Mutations in a helical minibinder against an acetate--CoA ligase family protein

The target is an acetate--CoA ligase family protein from Rhodobacterales, possibly a single domain of it.

Target sequence: RNHHPLLRAPSFTTTTTVTEGDAKRTLAAYGFDVPKSRAGIATADVIACAEKIGFPVVLKGEGVAHKTDVGAIKLNLTDAAQVSAAAQEMQASTFLVEEMITGTVAELLLGVVADPAHGFVLTLAAGGTLTEILEDGQSLLLPTTDTDIRNALGRLRIHPLLIGFRGGEPANIDVIVDAVLKLQNFVTDHAYDIAEIEINPLICTKDRAIVADTLLVKGTT

Starting binder sequence: LTLKEKRQIGKALMLEQLDLIVQLHKDPDNPELNRRYDKAEREFNKIYPEYVELKAEIARRGGRR

In silico complex, binder last:
Amino acid sequence: RNHHPLLRAPSFTTTTTVTEGDAKRTLAAYGFDVPKSRAGIATADVIACAEKIGFPVVLKGEGVAHKTDVGAIKLNLTDAAQVSAAAQEMQASTFLVEEMITGTVAELLLGVVADPAHGFVLTLAAGGTLTEILEDGQSLLLPTTDTDIRNALGRLRIHPLLIGFRGGEPANIDVIVDAVLKLQNFVTDHAYDIAEIEINPLICTKDRAIVADTLLVKGTT
Amino acid sequence: LTLKEKRQIGKALMLEQLDLIVQLHKDPDNPELNRRYDKAEREFNKIYPEYVELKAEIARRGGRR
């Protein structure tokens, strides 16, 4: 019978948001499943880059103002012609080229926030487009357990999506639980400077749980 | 429709889809359940882009720089 004391959180005085690319590289180095990607790709090189990553790909324009350009991302580019057309249309000078994840069963949000009064609080919720619509999630204090994570997943309103639909394979719950435990370990190892980490979406397939987008906020005491 | 009303309609349609998925797990070839699911999915896919666009429009009007 194991007892783990709550993980304590510092009171951060300043915070800095890590870029998406740096956050994904940090998580990949820690062993998270992240999409293959290459940044800083000039328009002339996007096809060769996409061929190395493997179709389908996502193309994101770099340096495009997020608030004023809804065409800053192109999804599901399945061949060189589509990649070339997208790059010409997007008007960016450099691009992030990224693996497109297929076979999505469901999307989750995993979040951990440093709360000096309560330690680190883990949130599991519906991810992607459903995050704002459903506004429903489960919170756990770190450290937590395999059993508590599984129970929290079972209480989500989106749980029916995880177990398969219309002959589709169910999401792999074991891999999702492993991703949450890895996030707990990551936070434990960086408790001195993590104010917040959010993975949204964590894309859940029949055999993978992939960090498709992440927000990493570091703090200084 | 207001932003809040579009969100509430979208939420209701998603919850209906989730309930129908539970029922379809037990009876996957039921034509009425499948028809109801497909209808709720189509309506959600219609309202959600409208919600996103209205939300962006409101942000642009309030976020002038």

The site combines nonpolar target residues (L130, I133, L134, I158, P160, L161, I163, F165) with polar T129 and charged E132, R157 and R166. The 65-residue binder meets it with two helices, and residues numbered above 65 are always the target's. All structures and binding effects here are model predictions, and experiments might show otherwise. Each trial mutates the best design so far, called the reference, and is compared with it.

Trial 1. D38Y and F44H alter binder helix 2, where D38 forms a salt bridge with target R166 and F44 grazes L130. The pair is predicted to be severely damaging. No reliable complex emerges, so the new contacts are unknown. Tyrosine cannot supply the negative charge that pairs with R166, a plausible cause, although F44H may contribute.

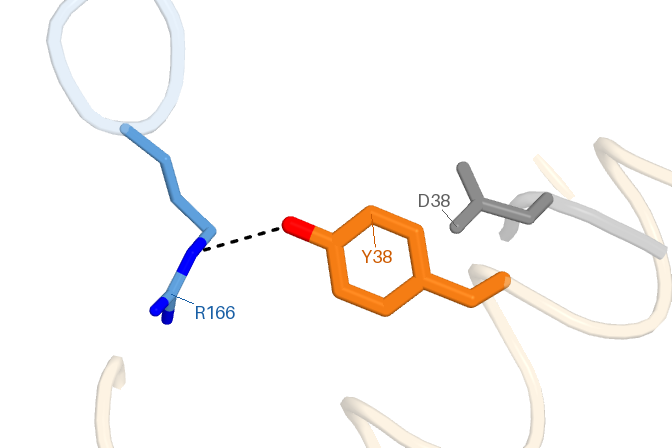
D38Y beside target R166, with the old side chain gray, the new one orange and target residues blue. Here and below, any dashes link polar atoms that lie close in one sampled model; the text goes by what most predictions agree on, which may be fewer bonds.

Trial 2. Y51H replaces a helix 2 tyrosine that lies against target E132 and hydrogen bonds to it, while R65A changes the binder's terminal residue, which has no lasting target contact. Both are predicted to be tolerated, with no gain, and the reference stays. The binder shifts: H51 meets L130, F44 meets I133, and the salt bridge from K55 to E132 disappears. The new packing may offset the lost polar contacts.

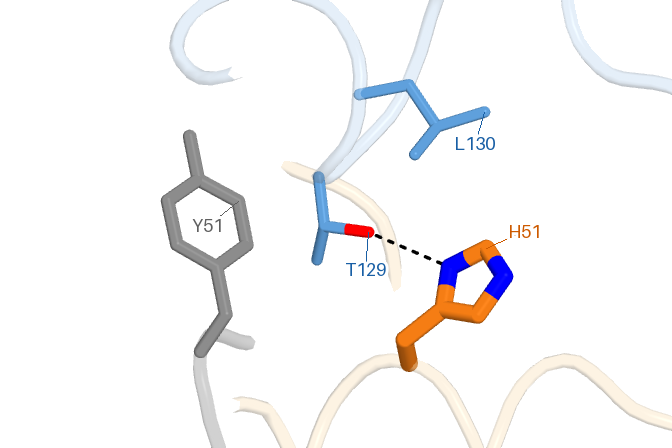
Y51H with target T129 and L130, the old binder superposed on the new pose.

Trial 3. K6Y and I21M lie in helix 1. K6 makes no persistent target contact, and I21 rests on target P160 and F165. The variant is a better predicted binder and becomes the reference. M21 keeps those neighbours and reaches L161, while Y6 stays off the target. Binder R7 now leans on E132 but loses its hydrogen bond to that residue's backbone and its salt bridge with E135, and H25 leaves P160. Flexible methionine may fill the nonpolar patch better, though its effect is not separated from that of K6Y.

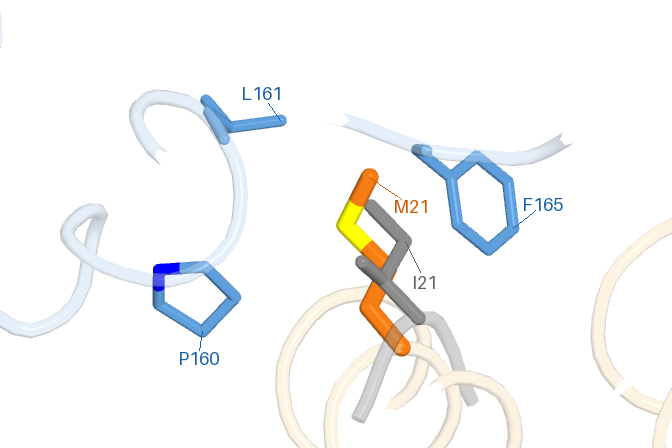
I21M with target P160, L161 and F165.

Trial 4. M14Q, L18M and H25Y change helix 1, and N34T changes helix 2. M14 covers target L130 and L134, L18 sits against R157, I158 and L161, H25 brushes I163, and N34 hydrogen bonds to R166. Predicted binding is far poorer. Q14 keeps the same neighbours and Y25 settles against I163, but M18 loses L161 and T34 loses the hydrogen bond. A polar amide against leucines, together with these losses, could explain the decline.

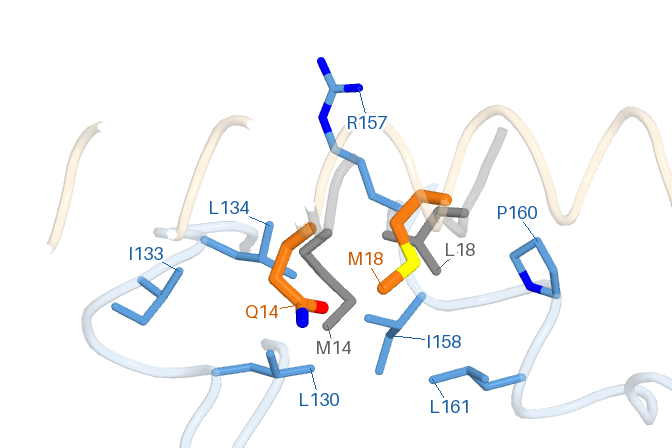
L18M and M14Q with target L130, I133, L134, R157, I158, P160 and L161.

Trial 5. R7Y, L15F, D19S and V22M all fall in helix 1. R7 contacts target E132, L15 contacts L134 and R157, V22 contacts P160, and D19 has no regular partner. The model predicts heavy damage and cannot place the binder with confidence. Larger side chains at 15 and 22 may crowd the interface, and position 7 loses its charge, but no single cause can be assigned.

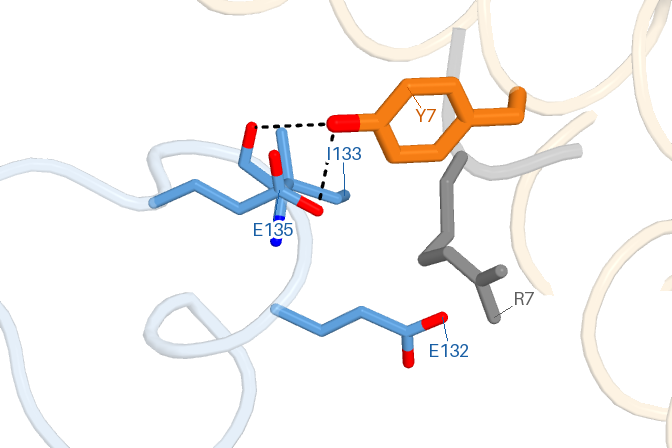
R7Y with target E132, I133 and E135.

Trial 6. D19N alters a helix 1 residue without sustained target contact, and Y51G removes the helix 2 side chain that hydrogen bonds to target E132. The result is a much poorer predicted binder with no dependable pose. Glycine is the likelier cause, since it offers no side chain for the interface and tends to destabilize helices.

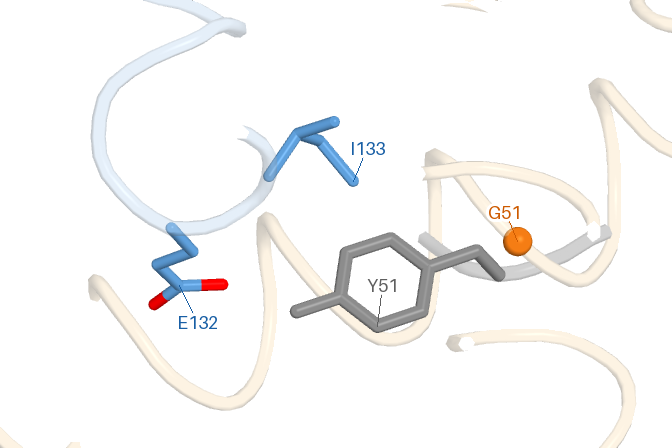
Y51G with target E132 and I133, the variant superposed on the earlier design's pose.

Trial 7. R7K, M21I, H25R and F44Y are combined. R7 lies against target E132 and M21 against P160, L161 and F165, while H25 lightly contacts I163 and F44 skims L130 and I133. The set is predicted to be tolerated, leaving the reference unchanged. K7 forms a salt bridge with E135, and R25 lies along I163 and hydrogen bonds to the backbone of P160 and G164. I21 loses L161, and Y44 remains marginal. Binder K11 gains packing and a backbone hydrogen bond with L134, and Y51 meets I133. These gains may be balanced by poorer filling at 21.

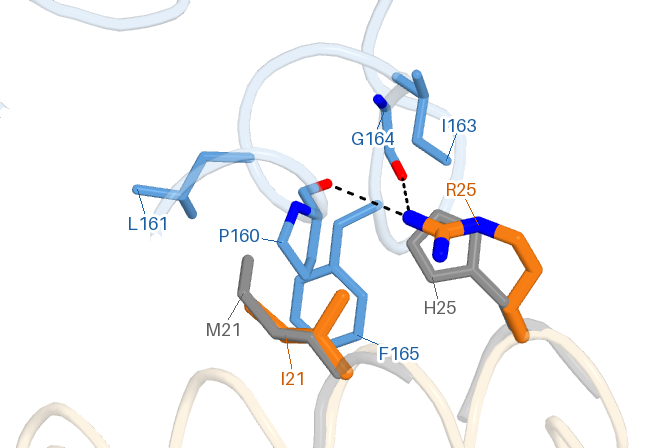
M21I and H25R with target P160, L161, I163, G164 and F165.

Trial 8. M14S shortens the helix 1 residue covering target L130 and L134, and F44L replaces the helix 2 ring that grazes L130 and I133. Together they are predicted to be strongly damaging. S14 only skims L130, I133 and L134, and L44 has no consistent contact. As with glutamine in trial 4, the result suggests that this surface prefers a sizeable nonpolar residue at 14, though neither trial isolates that change.

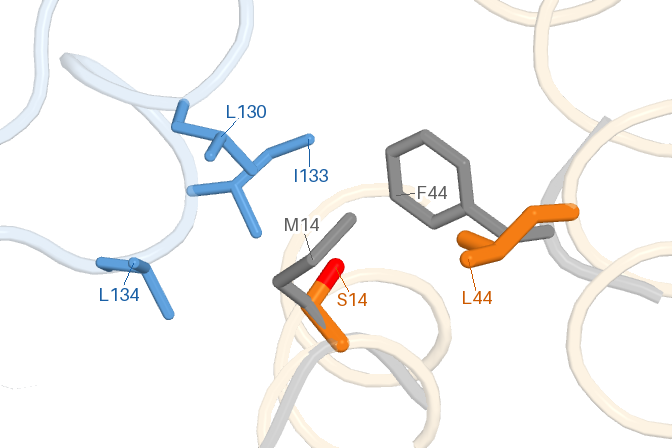
M14S and F44L with target L130, I133 and L134.

Trial 9. R7M and Y51H change residues on opposite helices that both contact target E132, Y51 through a hydrogen bond. Predicted binding falls sharply. The binder adopts a different pose in which neither new residue holds a target contact. Because Y51H is tolerated in trial 2, on an earlier reference, the cause may be the lost charge at 7 or the loss of both E132 partners at once.

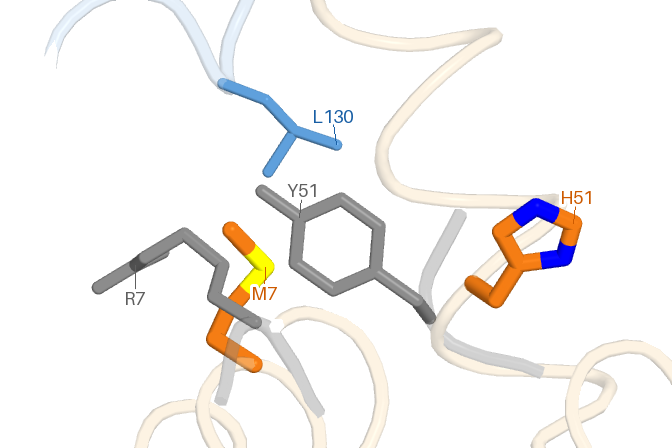
R7M and Y51H with target L130, the old binder superposed on the new pose.

Trial 10. R7F and L15W put aromatic rings in helix 1, where R7 contacts target E132 and L15 lies against L134 and R157. This is a far poorer predicted binder. F7 contacts E132 and I133, and binder K11 gains a salt bridge with E135, but W15 loses L134 and V22 leaves P160. Tryptophan may be too bulky for the helix to sit closely, and phenylalanine cannot complement the nearby glutamates' charge.

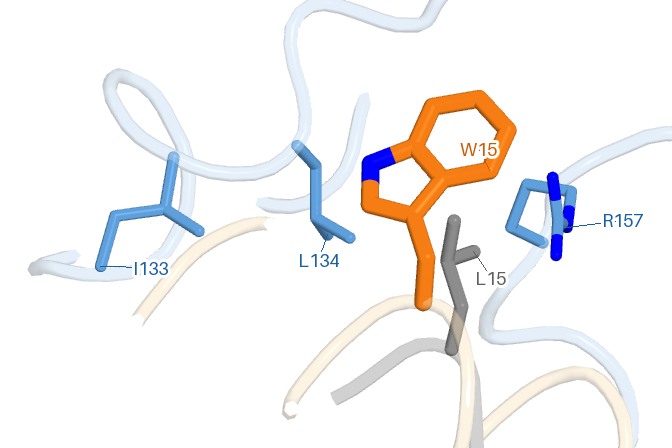
L15W with target I133, L134 and R157.

Trial 11. R7L, L18Y, D38E and F44Y span both helices. R7 meets target E132, L18 nestles against R157, I158 and L161, D38 pairs with R166, and F44 brushes L130 and I133. The combination is predicted to be highly damaging, and the binder's placement is uncertain. F44Y appears in the tolerated set of trial 7, so suspicion falls on the uncharged L7, the bulky Y18 or the longer acid at 38.

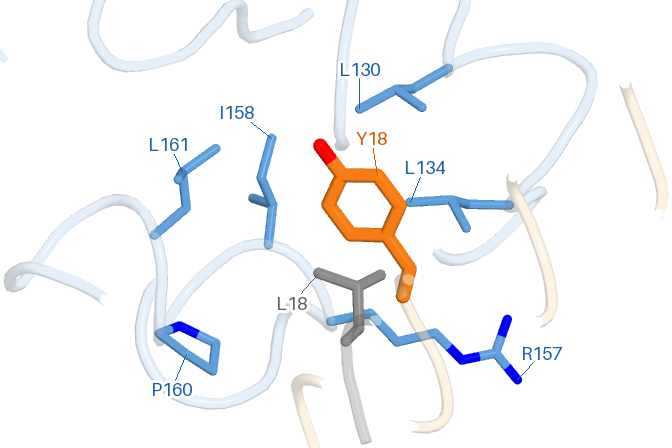
L18Y with target L130, L134, R157, I158, P160 and L161.

Trial 12. Y37W and Y48S alter helix 2, where Y37 rests against target F165 and R166 and Y48 against T129. The variant is a much poorer predicted binder, without a trustworthy complex. Tryptophan may overfill one position, serine may leave a gap at the other, or both.

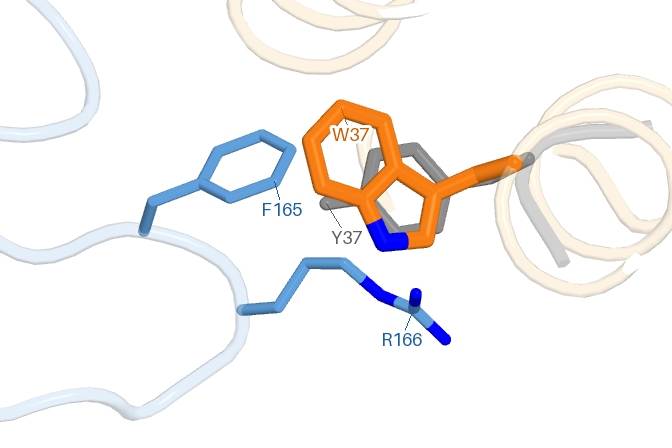
Y37W with target F165 and R166.

Trial 13. H25R in helix 1 accompanies Y37H, F44Y and I47M in helix 2. H25 grazes target I163, Y37 contacts F165 and R166, F44 skims L130 and I133, and I47 has no lasting contact. The set is predicted to be advantageous and becomes the reference. R25 lies more fully against I163, H37 keeps F165 but loses R166, Y44 stays marginal, and M47 remains off the target. Binder L18 loses R157. Arginine's long chain may help, but H25R and F44Y also occur in trial 7 without net gain, and the contacts do not fully explain the improvement.

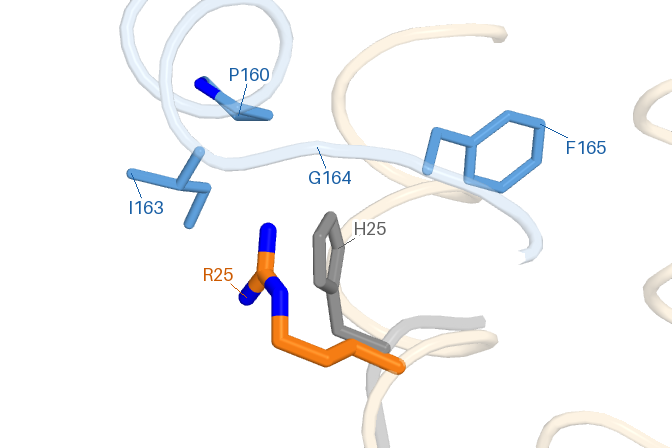
H25R with target P160, I163, G164 and F165.

Trial 14. M14P, L18R and L24V change helix 1, and Y48W changes helix 2. M14 covers target L130 and L134, L18 contacts I158, P160 and L161, L24 contacts F165, and Y48 contacts T129. Severe damage is predicted, and no credible pose results. Proline probably disrupts the helix, and arginine would bring a charge into a nonpolar patch near target R157, though the other mutations may also matter.

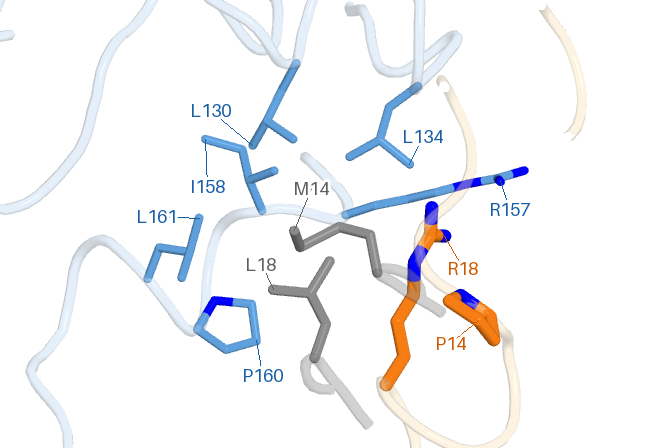
L18R and M14P with target L130, L134, R157, I158, P160 and L161, the variant superposed on the earlier design's pose.

Trial 15. L24W and R25V replace helix 1 neighbours that contact target F165 and I163, respectively. The outcome is a poorer predicted binder. W24 keeps F165 and reaches R166, and binder L18 regains R157, but V25 loses hold of the target. Valine is probably too short to reach I163, and it suits helices less well than arginine. A cost from tryptophan cannot be excluded.

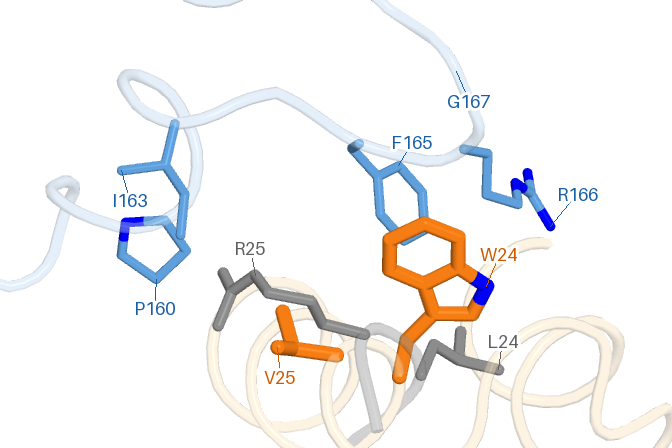
L24W and R25V with target P160, I163, F165, R166 and G167.

Trial 16. L1M changes the binder's first residue, which has no regular target contact, and R7K changes the helix 1 residue lying against target E132. The predicted effect is neutral, and the reference is retained. M1 stays off the target, while K7 trades the E132 contact for a salt bridge with E135. Either basic residue appears to suit this acidic edge.

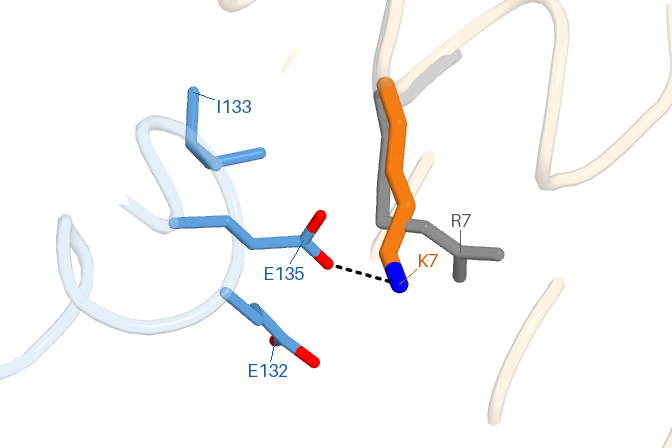
R7K with target E132, I133 and E135.

Trial 17. R7K and L24I in helix 1 join P31A and H37F in helix 2. R7 contacts target E132, L24 and H37 both contact F165, and P31 has no persistent partner. The mutations are predicted to be tolerated but are not carried forward. K7 again pairs with E135, I24 keeps F165, F37 contacts F165 and R166, and A31 stays off the target. Similar side chains probably preserve the fit around F165.

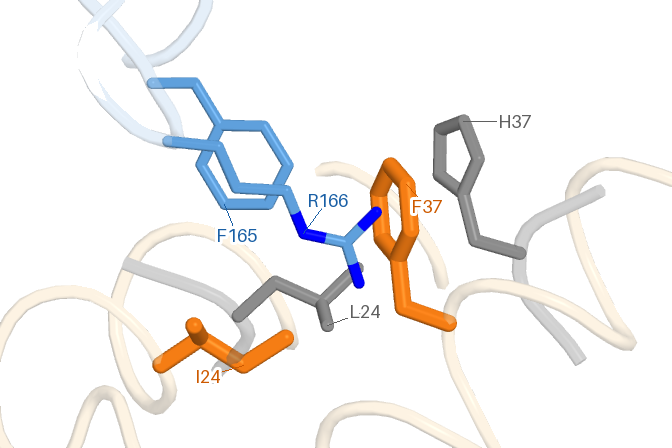
H37F and L24I with target F165 and R166.

The best design is that of trial 13, a better predicted binder than the start, with a confidently modelled interface. It carries K6Y, I21M, H25R, Y37H, F44Y and I47M.

Final binder sequence: LTLKEYRQIGKALMLEQLDLMVQLRKDPDNPELNRRHDKAEREYNKMYPEYVELKAEIARRGGRR

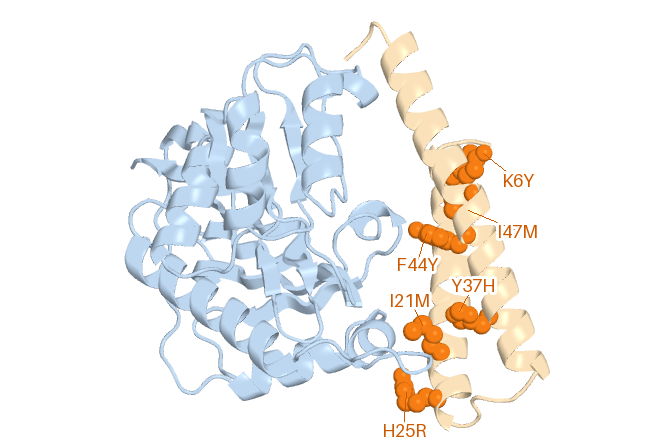
The whole final complex, with the target pale blue, the binder pale orange and side chains that differ from the start as orange spheres.

For this target, the predictions favor a nonpolar face on binder helix 1: M14 and L15 against target L130 and L134, and L18, M21 and V22 against the patch formed by I158, P160 and L161. Target F165 accepts leucine or isoleucine at binder position 24 and a single ring (histidine, tyrosine or phenylalanine) at 37. Arginine at 25 reaches I163, and Y48 covers T129.

At the edges, the predictions favor complementary polar groups: arginine or lysine at binder position 7 near target E132 and E135, Y51 and K55 facing E132, and N34 and D38 facing R166. They disfavor designs with an uncharged residue at 7, a polar residue at 14, bulky aromatics at 15 or 18, a replacement for D38, or proline or glycine within the contacting helical segments. Because every trial combines mutations, these preferences for individual positions remain inferences.